Designing a nanobody against a response regulator receiver domain

The surface this nanobody covers combines a largely hydrophobic helix face, a cluster of aspartates and the loops on either side. It belongs to a response regulator receiver domain-containing protein from Aquisalimonas. All structures and changes in binding described here are computed predictions, and none is measured.

Target sequence: MASDRIEPVSIVVVDDAKFTLEMLRRVLETTGYTDIRIARSAAEALAMLGERQADILLADWLMPEMDGLGLTREVRAQDAGSGHRTSIILLSGKEEAGALTEAYASGVDHFVTKSPDSEALLEAVRVAVDRIGGSPK

Starting nanobody: QVQLVESGGGLVQAGGSLRLSCAASGSTSGIDGMGWYRQAPGKERELVAAIIKTWGLTYYADSVKGRFTISRDNAKNTVYLQMNSLKPEDTAVYYCAADVKGTGVMYWGQGTQVTVSS

Predicted complex (target, then binder):
């Protein structure tokens, strides 16, 4: 029995840099994802998720006011109230590598190190999409 | 608080080349993404090419792949667009753009005209 999903995968991308958000949206669109919302802050992302849940949150780690770890904790709190689990992919530079234990403790599902090759990003998204289906093994 | 100044536009015959430059000045330390948009008369502004420092990522629109090359001199906070094999369809105003992490602000240059005659 195949897991059938009739709605497109919903992705929220959050980064405080508008140009970076446009680039990431285009990478995802070129791959075939069609339900992409962009947020310029953790607060904006939380508001979007509160209005309509997402399957995947792609979040930059370093952001002003509330960073990606803070956002993760807030999303986990929202999810606990609804029974939904957002798949959270944190986008990091190499300088954040020393904090991975804290990030997993906060509820992050995957890390992607920023690199010129988008394959790692797209693979993390693909893995997250596979988990949404809940297909029997 | 970032100023972007484009240069290098002009008139060129089809098949020719131009090199655009965009120099950033002011509060430039947080600039991460820089790139080029273009807008032809009656069309929406479209992203042509971009480079993002923290990702090391470059992007090209399908219409310019293989003909245009973006590069960046981080020490000078300058981005370049080498445009080869130009076509009349490349005629547009080209705008430099940059974003600064931590501000949520995207900065734009005044634009430089590129005209490709057949």
């Amino acid at each position: 029995m195949a897991s059938d999903r009739i709605e497109p995968v919903s992705i929220v991308v959050v980064d405080d840099a508008k140009f970076t958000l446009e680039m990431l949206r285009r990478v995802l669109e070129t791959t075939g994802y069609t339900d992409i919302r962009i947020a310029r802050s953790a607060a904006e992302a939380l508001a979007m998720l509160g209005e309509r849940q997402a399957d995947i949150l792609l979040a930059d780690w370093l952001m002003p006011e509330m960073d990606g770890l803070g956002l993760t904790r807030e999303v986990r709190a929202q999810d606990a109230g609804s029974g939904h689990r957002t798949s959270i992919i944190l986008l990091s530079g190499k300088e954040e590598a020393g904090a991975l234990t804290e990030a997993y403790a906060s509820g992050v599902d995957h890390f992607v190190t920023k690199s010129p090759d988008s394959e790692a990003l797209l693979e993390a998204v693909r893995v997250a999409v596979d988990r949404i289906g809940g297909s029997p093994k | 608080q970032v100023q972007l100044v484009e240069s290098g536009g002009g008139l060129v015959q089809a098949g020719g080349s131009l090199r655009l430059s965009c120099a950033a000045s002011g509060s430039t330390s947080g600039i991460d993404g820089m790139g080029w948009y273009r807008q032809a008369p009656g069309k929406e502004r479209e992203l042509v090419a971009a480079i993002i420092k923290t990702w090391g990522l470059t992007y090209y629109a399908d219409s310019v792949k293989g003909r245009f090359t973006i590069s960046r001199d981080n020490a000078k906070n300058t981005v370049y667009l080498q445009m080869n094999s130009l076509k009349p369809e490349d005629t547009a105003v080209y705008y430099c753009a940059a974003d600064v992490k931590g501000t949520g602000v995207m900065y734009w240059g005044q634009g430089t005209q590129v005209t490709v005659s057949s």

At the start, binder Tyr37, Leu47, Ala50, Asp99 and Met106 surround Phe19 on the target helix. The binder's CDR2 loop lies along that helix, while its CDR3 residue Lys101 forms salt bridges with target Asp15, Asp16 and Asp60. Each step mutates the best nanobody so far, called the reference, and is judged against it.

Step 1. Problem: What does p.Asp99Glu in CDR3 do? Solution: It is predicted to be harmless but no improvement, so the reference stays. The longer acid keeps its contacts with target Ala17 and Phe19 and adds packing and a backbone hydrogen bond at Lys18. Losses elsewhere may cancel this, including the bond from binder Lys101 to target Leu62.

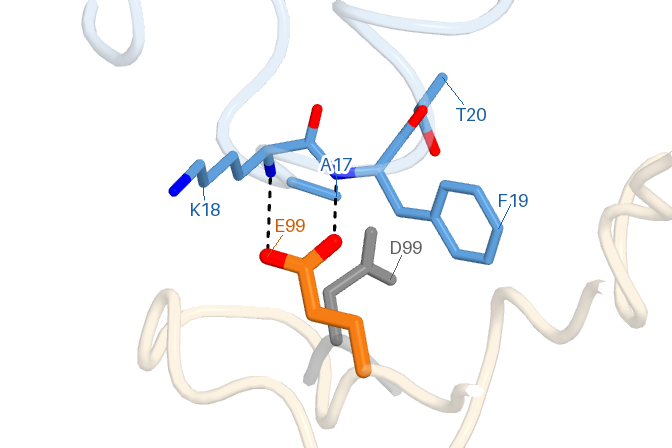
The p.Asp99Glu mutation, with the old side chain gray, the new one orange and target Ala17 through Thr20 blue. The close-ups each come from a single predicted structure, whose polar contacts are dashed; only those that persist from model to model count as bonds in the text.

Step 2. Problem: How does p.Ile52Arg in CDR2 fare? Solution: The mutation is predicted to be harmful and is dropped. Arginine gains salt bridges with target Asp15 and Asp60, but gives up isoleucine's packing against Met23 and brings its positive charge near Lys114. Those costs may outweigh the new bridges.

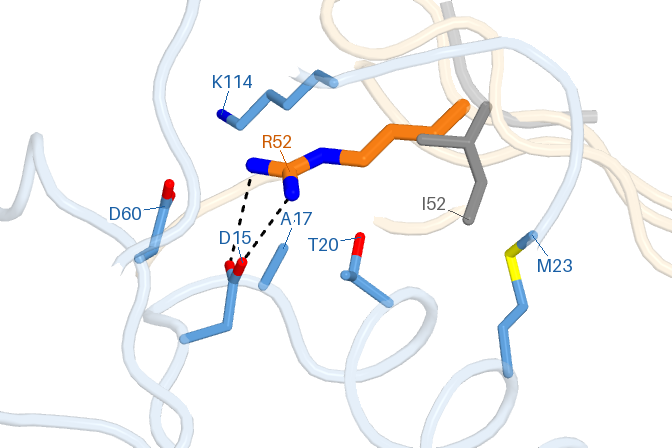
The p.Ile52Arg mutation with target Asp15, Met23, Asp60 and Lys114.

Step 3. Problem: What about p.Ile52Trp? Solution: This too is predicted to be harmful. Tryptophan retains contact with target Thr20 and Met23, hydrogen-bonds to Thr20 and reaches Phe19. These gains do not explain the result, though the ring may be too bulky.

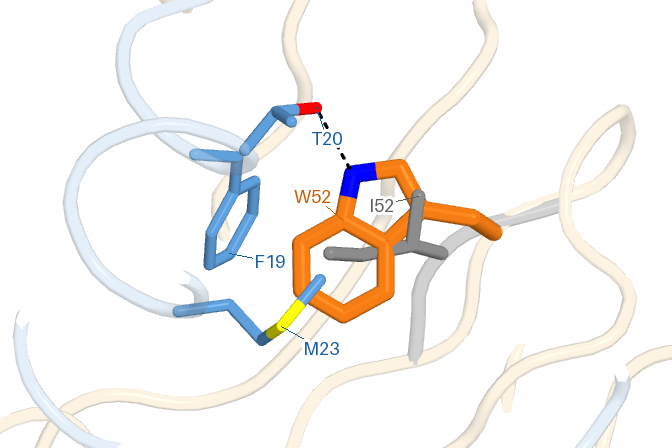
The p.Ile52Trp mutation beside target Phe19, Thr20 and Met23.

Step 4. Problem: What follows from p.Trp55Tyr in CDR2? Solution: A harmful effect is predicted, so tryptophan stays. It spans target Thr20, Leu24, Leu91 and Lys114, whereas tyrosine misses Leu24 and Lys114. A new hydrogen bond to target Asp15 apparently cannot replace the broader ring's packing.

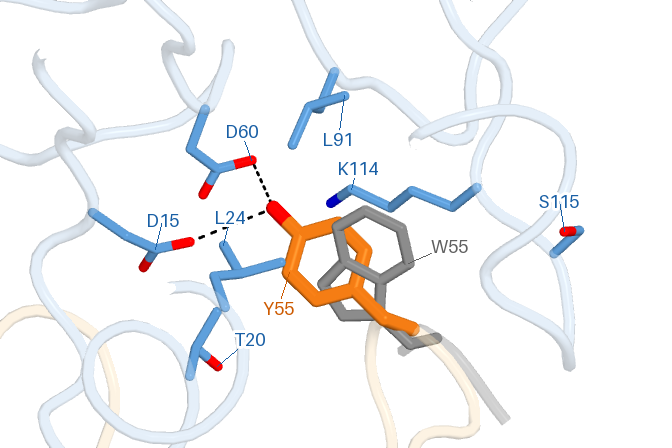
The p.Trp55Tyr mutation among target Asp15, Thr20, Leu24, Leu91 and Lys114.

Step 5. Problem: How does p.Gly102Met in CDR3 affect binding? Solution: It is predicted to be helpful, and this design becomes the reference. The backbone hydrogen bond to target Asp16 survives, and methionine now rests against target Met63 and Pro64. The benefit probably comes from covering a nonpolar loop patch that glycine, with no side chain, cannot reach.

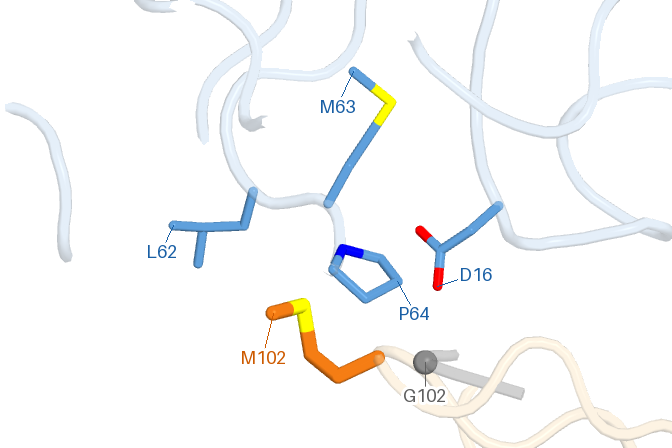
The p.Gly102Met mutation with target Asp16, Leu62, Met63 and Pro64.

Step 6. Problem: What do p.Ile52Val and p.Gly56Asp do together in CDR2? Solution: The pair is predicted to be harmful, and neither is kept. Valine touches target Phe19 and Met23, as isoleucine does in this reference, and aspartate meets target Pro116, which glycine only grazes. The contacts show no clear cause, and either mutation could be responsible.

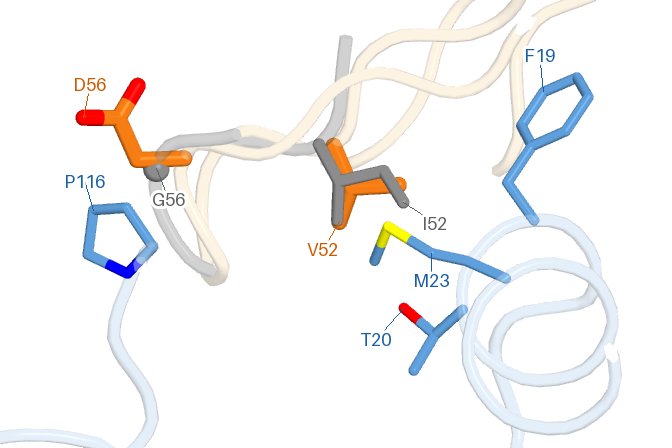
The p.Ile52Val and p.Gly56Asp mutations with target Phe19, Met23 and Pro116.

Step 7. Problem: With binder Met102 in place, what does p.Asp99Glu do? Solution: Here it is predicted to be harmful. Both acids hydrogen-bond to the target backbone at Lys18 and Phe19, and glutamate adds a bond at Thr20 and packing on Lys18. The setback is not evident from these contacts.

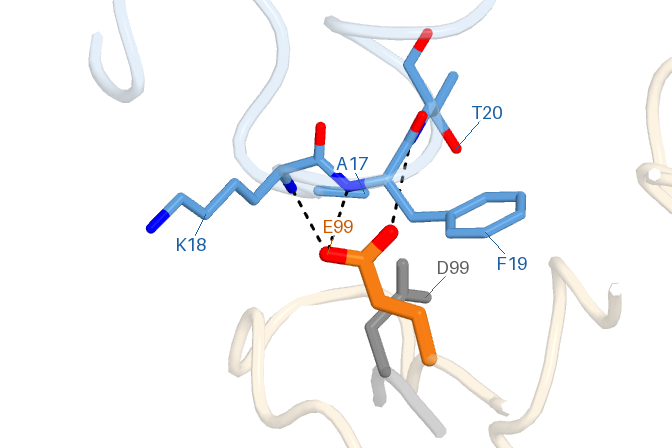
The p.Asp99Glu mutation beside target Ala17 through Thr20.

Step 8. Problem: How does p.Ile52Phe compare with the reference? Solution: Phenylalanine is predicted to be harmful, so isoleucine remains. The ring adds target Thr20 to the existing Phe19 and Met23 contacts. As with tryptophan, touching more does not pay, suggesting that shape matters here.

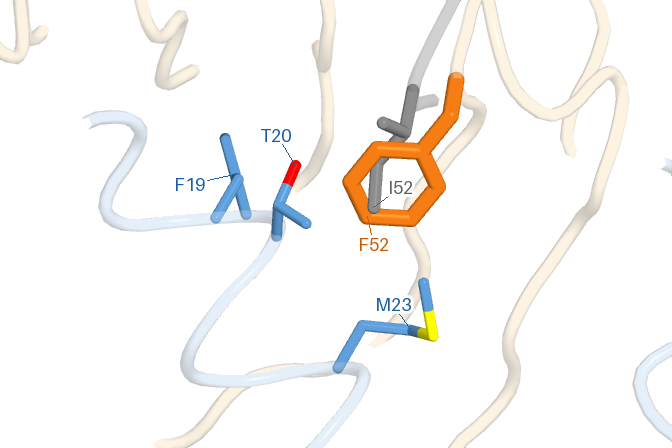
The p.Ile52Phe mutation with target Phe19, Thr20 and Met23.

Step 9. Problem: What is the effect of p.Trp55Tyr on the present reference? Solution: Again it is predicted to be harmful. Tyrosine picks up target Leu121 and a backbone hydrogen bond with Ser118, but loses Met23 and Leu91. Tryptophan seems to fill this largely hydrophobic site better.

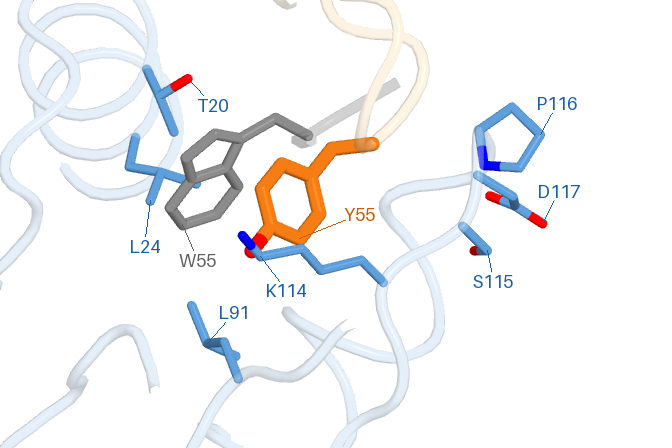
The p.Trp55Tyr mutation near target Thr20, Leu24, Leu91 and Lys114, with the old binder overlaid on the new pose.

Step 10. Problem: What comes of p.Tyr59Phe in CDR2? Solution: Predicted to be helpful, it joins the reference. Tyrosine lies against target Arg26, while phenylalanine lies against target Met23. Removing the hydroxyl plausibly suits the ring to this nonpolar part of the helix.

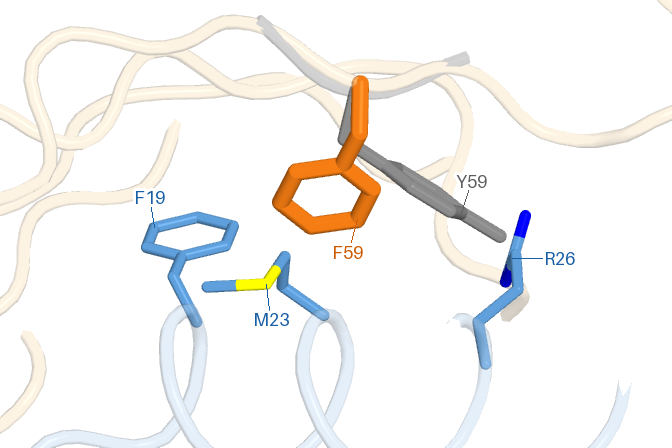
The p.Tyr59Phe mutation with target Phe19, Met23 and Arg26.

Step 11. Problem: How does p.Asp99Glu fare alongside binder Phe59? Solution: It is predicted to be harmful and is set aside. The acid's own contacts are unchanged, but binder Ala97 loses touch with target Phe19. The extra length may disturb nearby packing.

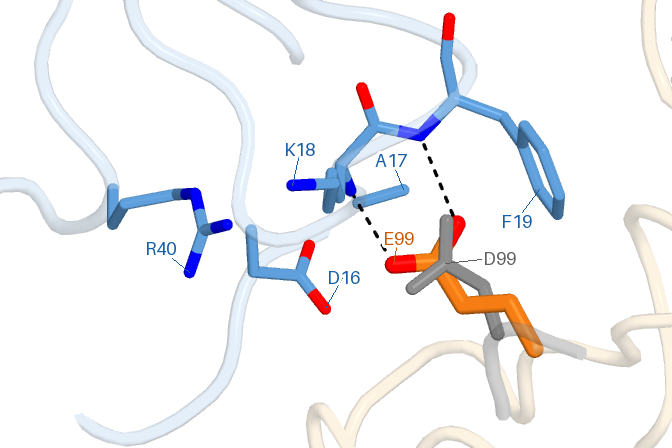
The p.Asp99Glu mutation with target Asp16 through Phe19 and Arg40.

Step 12. Problem: What if p.Gly56Arg accompanies p.Asp99Glu? Solution: The combination is predicted to be neutral, leaving the reference unchanged. Arginine settles against target Pro116 and hydrogen-bonds to the Lys114 backbone, while glutamate adds a salt bridge with target Arg40. Comparison with step 11 suggests that arginine offsets the cost of glutamate.

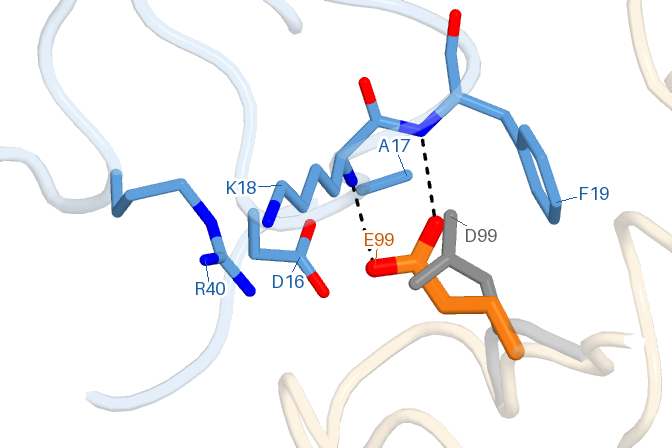
The p.Asp99Glu mutation of this pair, with target Lys18, Phe19 and Arg40.

Step 13. Problem: What does p.Ala97Tyr in CDR3 do? Solution: It is predicted to be severely harmful and is discarded. Like alanine, tyrosine touches target Phe19, but the nanobody shifts and its framework residues Tyr37 and Leu47 lose that ring. The pocket around it probably lacks room for so large a side chain.

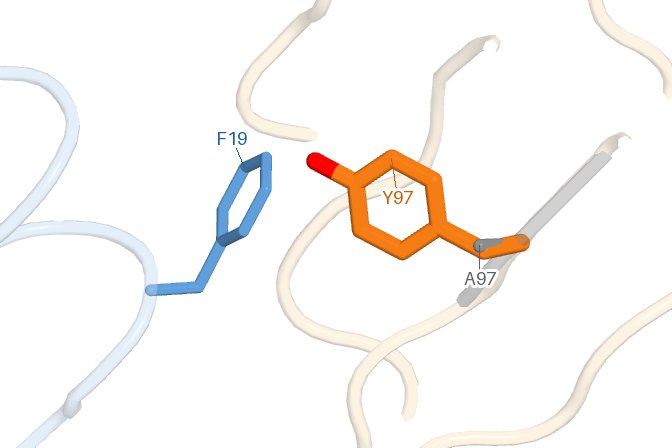
The p.Ala97Tyr mutation at target Phe19, with the old binder overlaid on the new pose.

Step 14. Problem: What happens with p.Met102Leu? Solution: The swap is predicted to be harmless, with no gain, so methionine stays. Both residues cover target Leu62, Met63 and Pro64 and bond to Asp16 through their backbone. This patch appears to accept either hydrophobic side chain.

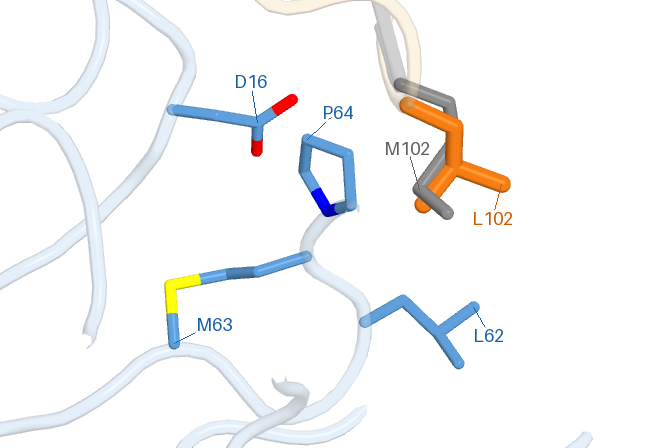
The p.Met102Leu mutation with target Asp16, Leu62, Met63 and Pro64.

Step 15. Problem: How do p.Gly56Arg and p.Leu57Arg in CDR2 fare together? Solution: They are predicted to be helpful, and both enter the reference. Binder Arg56 again engages target Pro116 and the Lys114 backbone. Binder Arg57 keeps leucine's contacts with target Met23 and Pro116 and adds a hydrogen bond to Ser118. Arginine's long stem and polar tip may suit this loop, though the gain cannot be assigned to either mutation alone.

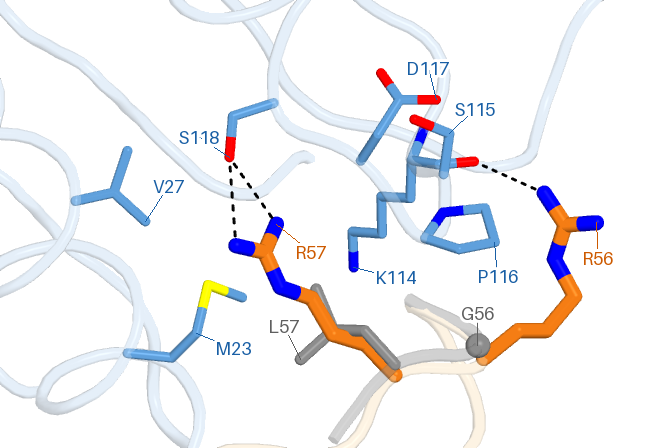
The p.Gly56Arg and p.Leu57Arg mutations with target Met23 and Lys114 through Ser118.

Step 16. Problem: What results from p.Ala97Val with p.Asp99Glu? Solution: Together they are predicted to be neutral, and neither is carried forward. Each position keeps its contacts, so valine appears to fit beside target Phe19 in this pairing. Elsewhere, binder Phe59 gains target Glu22, while binder Gly104 loses its hydrogen bond to target Arg40.

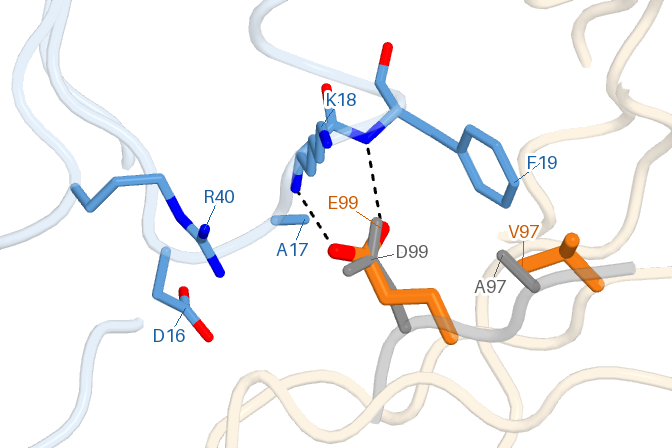
The p.Ala97Val and p.Asp99Glu mutations with target Asp16 through Phe19 and Arg40.

Step 17. Problem: How does p.Asp99Tyr change the design? Solution: The change is predicted to be harmful. Tyrosine trades the bonds to the target backbone at Lys18 and Phe19 for bonds to Asp16, and binder Met102 loses its hold on target Asp16, Met63 and Pro64. An acid probably suits the backbone amides at the start of the helix better than a bulky ring does.

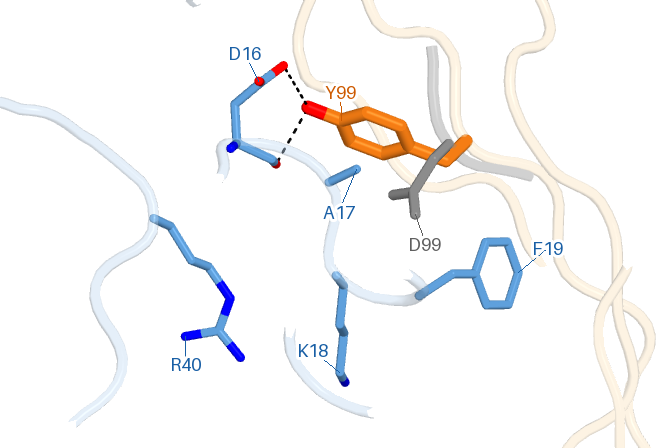
The p.Asp99Tyr mutation beside target Asp16 through Phe19.

Step 18. Problem: What does p.Asp99Glu alone do in the arginine-bearing reference? Solution: It is predicted to be harmless but brings no advantage, so aspartate stays. Contacts with target Ala17, Lys18 and Phe19 persist. Binder Arg57 gains target Asp117, while binder Ala97 and Gly104 lose target Phe19 and Arg40, respectively.

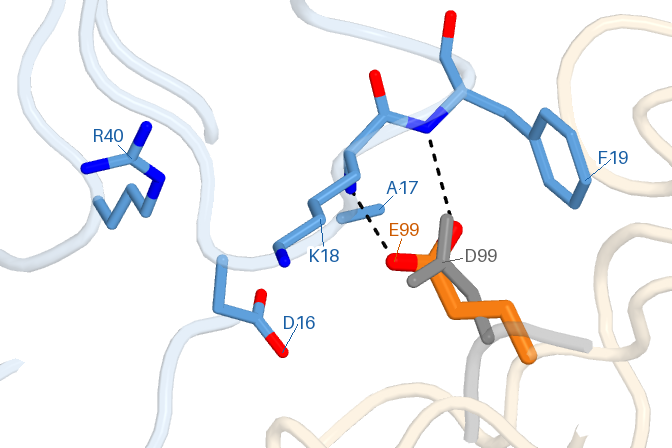
The p.Asp99Glu mutation near target Ala17, Lys18, Phe19 and Arg40.

The best design overall is the reference from step 15, carrying p.Gly56Arg, p.Leu57Arg, p.Tyr59Phe and p.Gly102Met. It is predicted to bind far better than the starting nanobody, and its interface is modelled with confidence.

Final nanobody: QVQLVESGGGLVQAGGSLRLSCAASGSTSGIDGMGWYRQAPGKERELVAAIIKTWRRTFYADSVKGRFTISRDNAKNTVYLQMNSLKPEDTAVYYCAADVKMTGVMYWGQGTQVTVSS

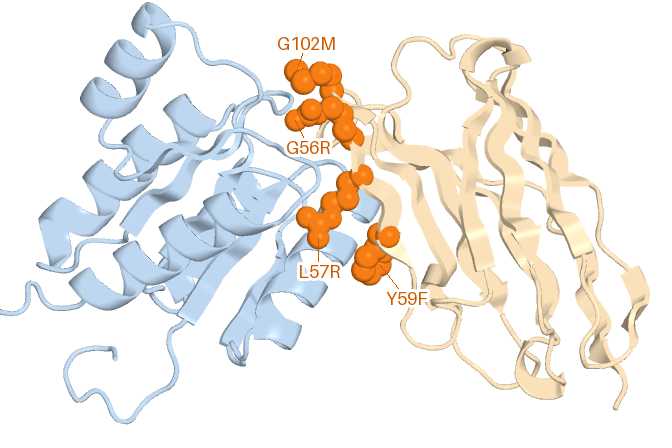
The final complex, with the target pale blue, the binder pale orange and side chains that differ from the start as orange spheres.

For this target, the predictions favor a snug pocket around its Phe19, lined by binder Tyr37, Leu47, Ala50, Met106 and a small residue at 97. Along the target helix, they favor binder Ile52, the broad ring of Trp55 and the nonpolar Phe59. The binder's polar anchors are Lys101, facing the target's aspartate cluster, and an acid at 99, where aspartate is the safer choice. At the edges, methionine or leucine at binder position 102 covers target Leu62 through Pro64, and paired arginines at 56 and 57 engage the target stretch from Lys114 to Ser118.

The predictions argue against arginine or large rings at binder position 52, and against tyrosine at 55, 99 and especially 97. They favor covering nearby target surface while leaving the central packing intact.